# Designing a minibinder against a PqqD family protein

The target was a PqqD family protein from Ignavibacteria.

Target sequence: MNRLNKLAVNSEGFIFDPTTGDSYTVNPTGLFIINSLREGKEIDQIAEELSKEFEETPEEISSDISDFITHLNTYNIY

Starting minibinder: SSSLEREEARELFQRLKEAFEETLREMREEGFDVDDPTFAKKAEALLRFMEQEPALAVEKLEEAVEDFKRTGKNPKLNVLYQRILEKVRQ

Every structure and binding effect here is a model's prediction, presumably a reasonable guess but never a measurement.

## F68T

F68T gave a predicted gain and became the incumbent. In the binder's third helix, F68 had rested against target T19, whereas threonine found no lasting partner. Binder K60 picked up target L7, and binder L77 left target T20. These changes do not readily explain the gain.

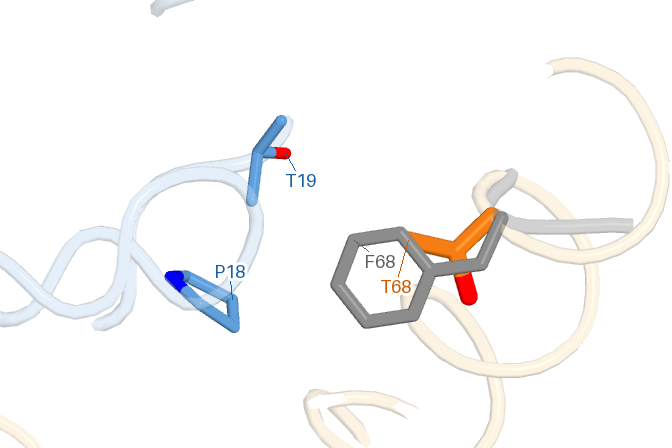
F68T near target P18 and T19, with the old side chain gray, the new one orange and target residues blue. Throughout, dashed lines are the polar contacts of just the one model drawn; only those that persist from model to model count as bonds in the text.

## K42V/F49W

K42V/F49W ranked far lower, and the model could not place the binder confidently. In the second helix, K42 had hydrogen-bonded to the backbone of target T20, while F49 lay against target A8, F14 and F16. Valine cannot make that side-chain bond, and tryptophan may have been too bulky.

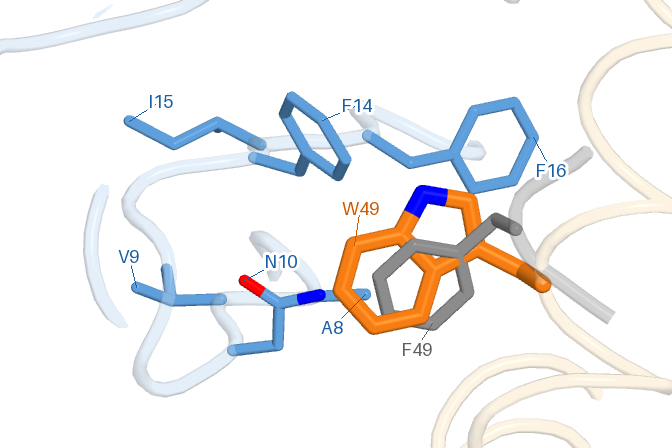
F49W beside target A8, F14 and F16.

## L46R/E53L

L46R/E53L brought a large predicted loss, with no reliable binding pose. Binder L46 had touched target F16, and the loop residue E53 had touched target N10. Putting charge by an aromatic ring and a greasy group by an amide could each have been costly.

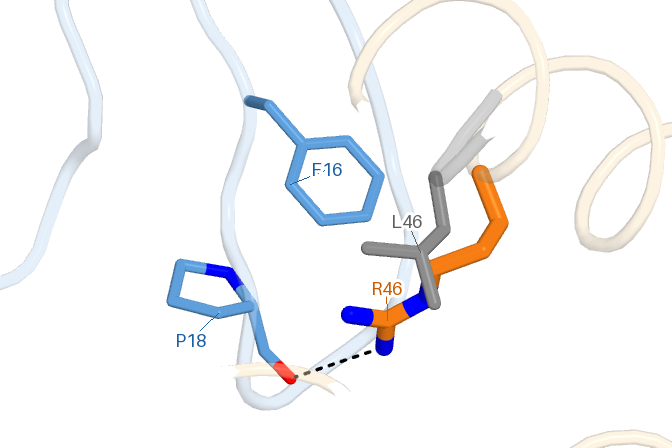
L46R near target F16 and P18.

## K60E

With K60E, the modelled interface deteriorated. This third-helix lysine had hydrogen-bonded to the backbone of target N5 and L7 and touched L7 and A8. Glutamate, unable to donate such bonds, met only target P18. The salt bridge from binder D67 to target K6 also disappeared.

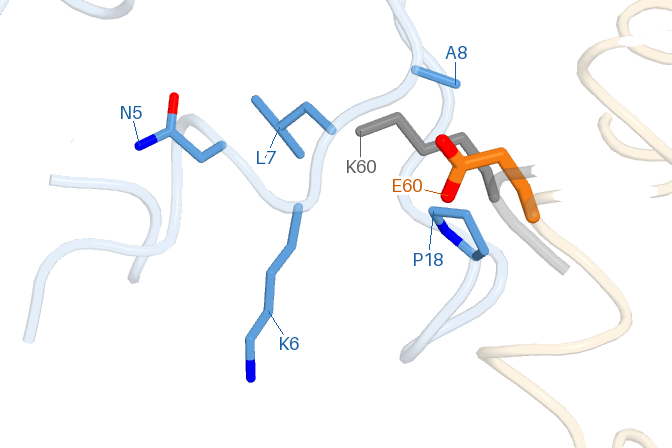
K60E with target N5 through A8 and P18.

## F49L/K60M

F49L/K60M ranked higher and replaced the incumbent. Leucine preserved the contacts with target A8, F14 and F16. Methionine gave up lysine's hydrogen bonds but lay against target A8, F16 and P18, although binder A64 lost touch with P18. Nonpolar packing plausibly suited this patch, but neither mutation was tested alone.

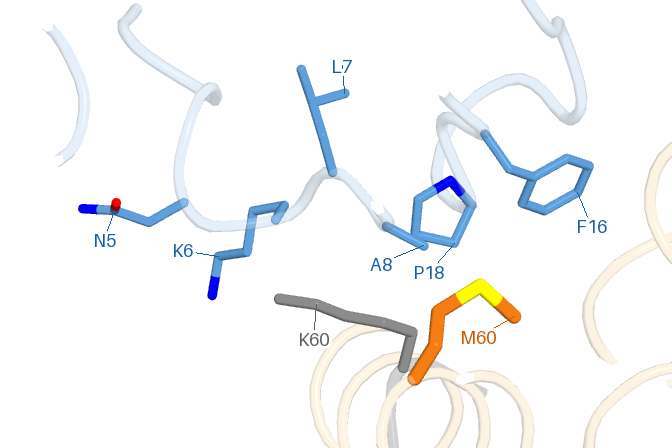
K60M among target residues including A8, F16 and P18.

## F20L

F20L left the ranking essentially unchanged and was not kept. Neither side chain at this first-helix position held on to the target. Elsewhere, binder E63 paired with target K6 and binder A64 regained P18, while binder K42 packed less against target T20.

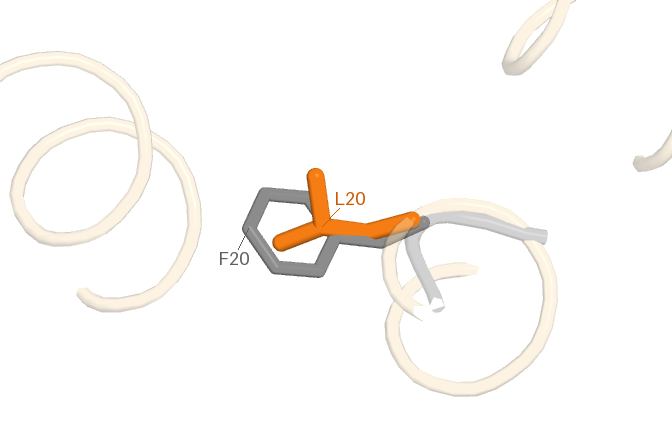
F20L, with no target residue near enough to draw.

## R48Q/L49R/E53A

A large predicted loss followed R48Q/L49R/E53A, and the pose became uncertain. Binder R48 had leaned on target F14, and E53 on target N10. Arginine at 49 is a likely suspect, since it brought charge to the hydrophobic patch of target A8, F14 and F16, but the shortened neighbours may also have mattered.

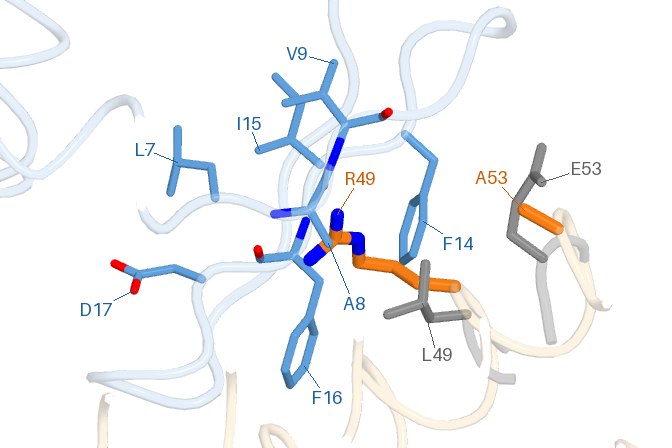
L49R and E53A laid onto the earlier pose, near target A8, F14 and F16.

## A40V/L49I/T68F

A40V/L49I/T68F ranked lower. Binder position 40 stayed off the interface, and F68 returned to target T19. Isoleucine at 49 kept target A8 and F16 but missed F14, perhaps because it branches closer to the backbone. Binder E53, L56 and M60 also lost their respective contacts with target N10, A8 and F16.

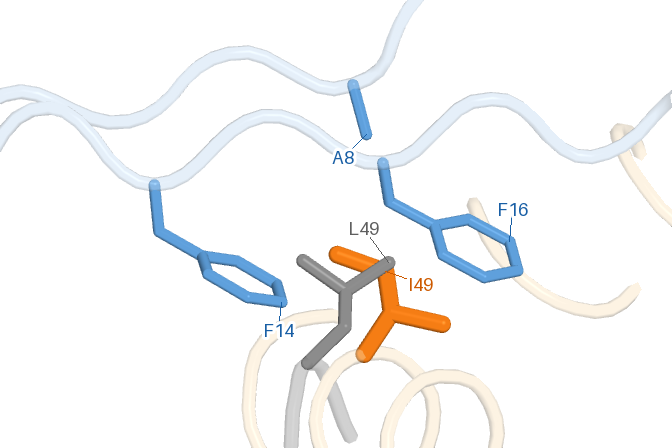
L49I facing target A8, F14 and F16.

## Q52Y/L56A/D67N

The modelled interface deteriorated sharply with Q52Y/L56A/D67N, and the binder adopted a different pose. Position 52 traded a hydrogen bond with target N10 for one with the backbone of target R38. L56 had packed against target A8, but alanine only grazed N5. Neutral N67 met target T19 instead of pairing with K6. Losing several anchors together may have let the binder move.

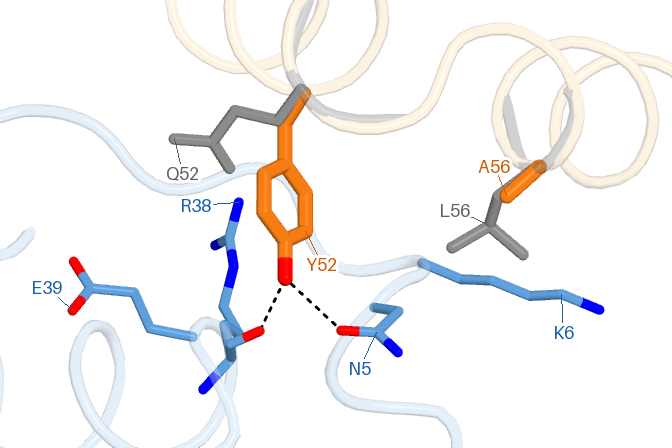
Q52Y and L56A near target N5, K6, R38 and E39, with the old binder laid onto the new pose.

## Q52V/M60V/T68F

Q52V/M60V/T68F produced a predicted gain and became the incumbent. V52 lost the hydrogen bond to target N10 and only brushed N10 and F14. V60 kept target A8 and P18 but not F16, while F68 met target T19 and binder A64 regained P18.

Compact valine may have let the third helix settle closer, though no mutation can be credited alone. Removing F68 had helped earlier, so its value may depend on its neighbours.

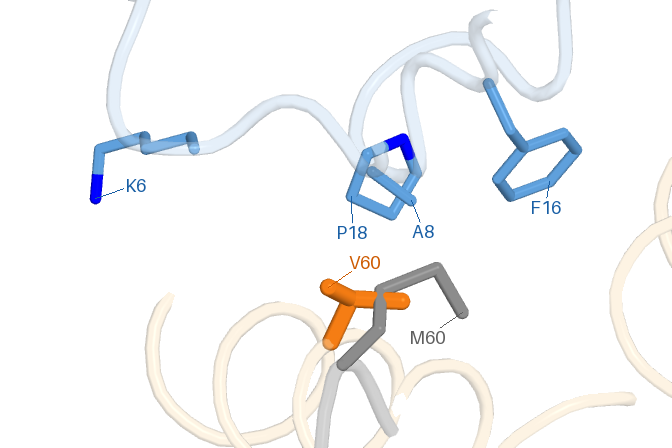
M60V with target K6, A8, F16 and P18.

## L49Y/D67Q

L49Y/D67Q ranked well below the incumbent. Tyrosine reached target A8 and F16 but not F14, and glutamine gave up the bridge to target K6 for a glancing contact with T19. Binder K42, E53 and L56 also lost packing. Both the larger, more polar group at 49 and the missing charge could have contributed.

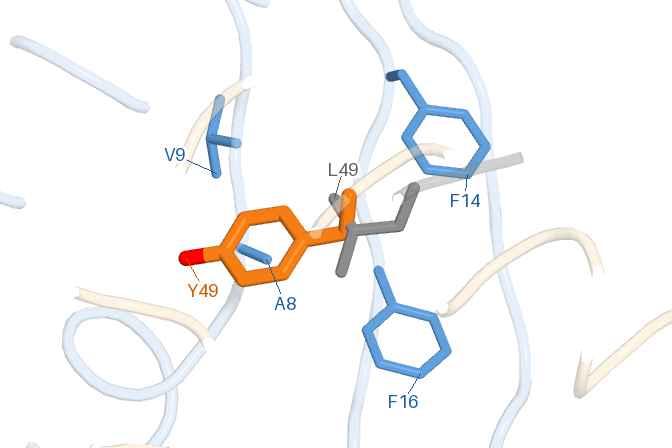
L49Y beside target A8, V9, F14 and F16.

## A45L/L46I

A45L/L46I caused a large predicted loss, leaving no trustworthy pose. Both second-helix residues had sat against target F16. The replacements were still hydrophobic, which suggests that size and shape mattered around this ring.

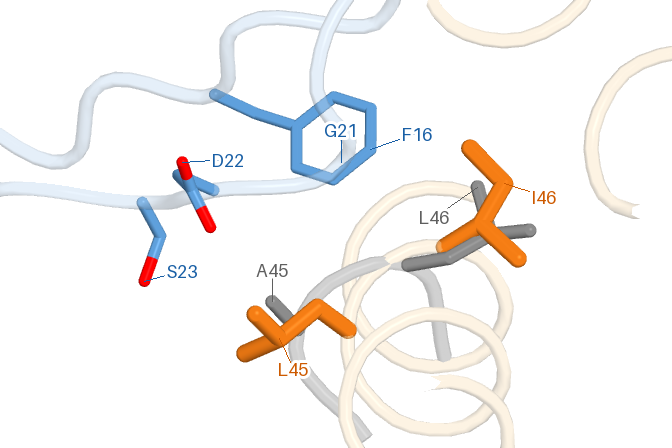
A45L and L46I near target F16, G21, D22 and S23.

## L46F/L56Y

L46F/L56Y fell far down the ranking, and the model found no convincing placement. The binder's leucines had packed against target F16 and A8, respectively. Aromatic rings may have needed more room than these sites offered.

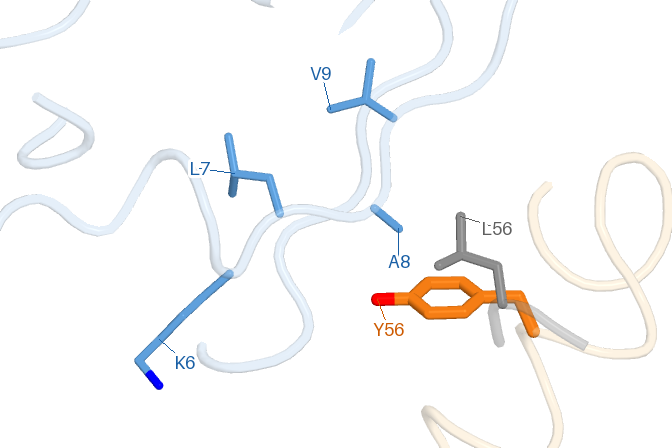
L56Y alongside target K6 through V9.

## R48L/D67Q/L77S

For R48L/D67Q/L77S the predicted loss was large and the pose unresolved. The original residues had supplied packing against target F14, the bridge to target K6 and, from the fourth helix, packing against target T20. Their separate costs could not be told apart.

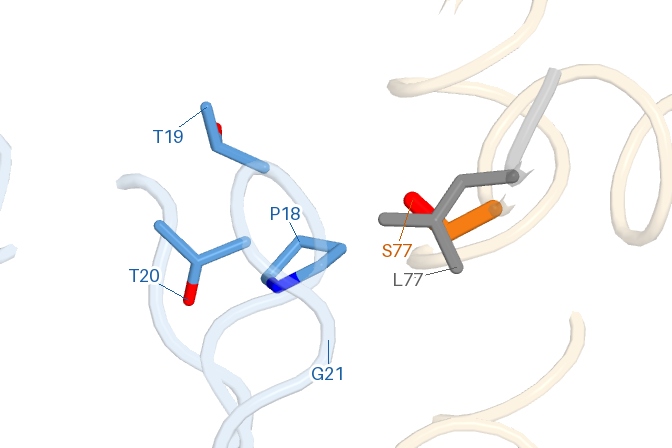
L77S laid onto the earlier pose, near target P18 through G21.

## R48K/N74S

R48K/N74S made no appreciable difference to the ranking, so the incumbent stayed. Lysine lay against target F14 as arginine had, and serine in the binder's loop retained the hydrogen bond to the backbone of target T19. Each apparently did its predecessor's job.

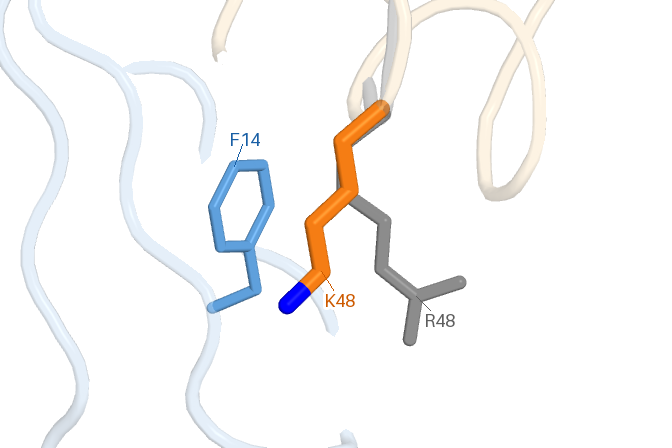
R48K against target F14.

## K42L

On its own, K42L led to a large predicted loss. Leucine still touched target T20 and G21, but lacked lysine's hydrogen bond to the T20 backbone and its salt bridge with target D22. Binder L77 also slipped off T20. The charged tip thus seemed essential, consistent with the earlier design carrying K42V.

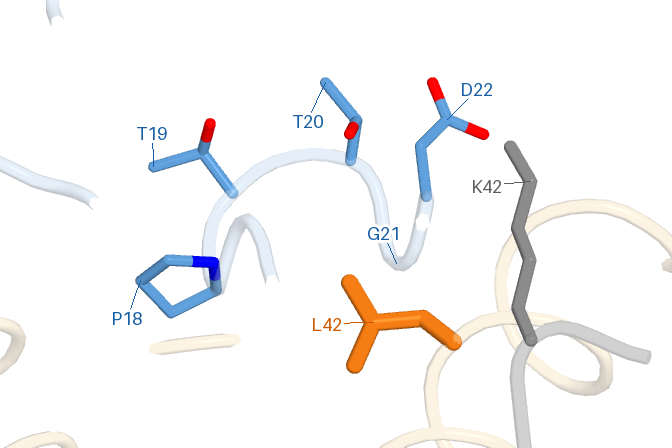
K42L beside target P18 through D22.

## A45E/R48E

With A45E/R48E, the modelled interface deteriorated greatly and the pose shifted. E45 left target F16 and hydrogen-bonded to S23, but sat close to the like-charged target D22. E48 still touched target F14, while binder K42 and Y81 lost packing against target T20 and P18. Repulsion may have outweighed the new bonds.

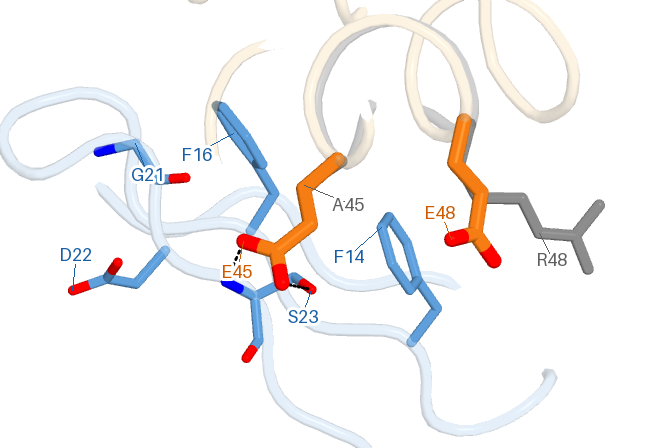
A45E and R48E near target F14, F16, D22 and S23.

## The final design

The best design was the one produced by Q52V/M60V/T68F. It ranked far higher than the start and had a confidently predicted interface. Because position 68 had reverted, its net mutations were F49L/Q52V/K60V.

Final sequence: SSSLEREEARELFQRLKEAFEETLREMREEGFDVDDPTFAKKAEALLRLMEVEPALAVEVLEEAVEDFKRTGKNPKLNVLYQRILEKVRQ

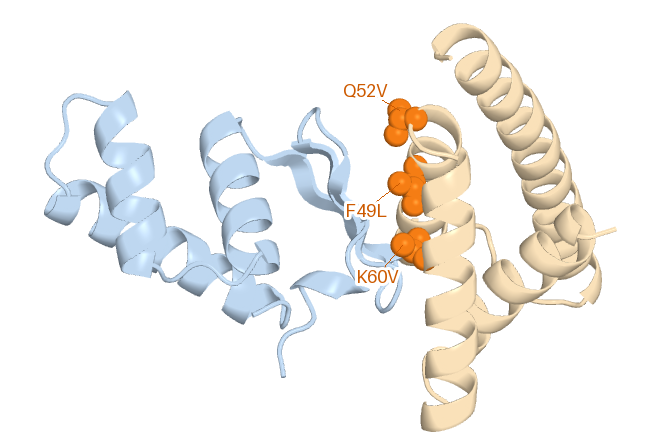
The final complex, with the target pale blue, the binder pale orange and side chains differing from the start as orange spheres.

## What this target wants

The predictions favor closely fitted, modestly sized hydrophobic side chains over target A8, F14, F16 and P18. On the binder, that means alanine at 45, leucine at 46, 49 and 56, and valine or methionine at 60, with A64 alongside. Designs that added bulk or charge at 45, 46, 49 or 56 ranked lower, although all carried more than one mutation.

Around that core, they favor lysine at binder 42, reaching target D22 and the T20 backbone, and probably aspartate at 67, opposite target K6. Binder 48 accepted arginine or lysine against target F14, and 74 accepted asparagine or serine for bonding to the target T19 backbone. Binder E53, L77 and Y81 completed the rim at target N10, T20 and P18. Neither the hydrogen bond from 52 nor the ring at 68 appeared indispensable.

The predictions argue against removing the charge at 42, placing glutamate at 60 or near target D22, and crowding the hydrophobic patch.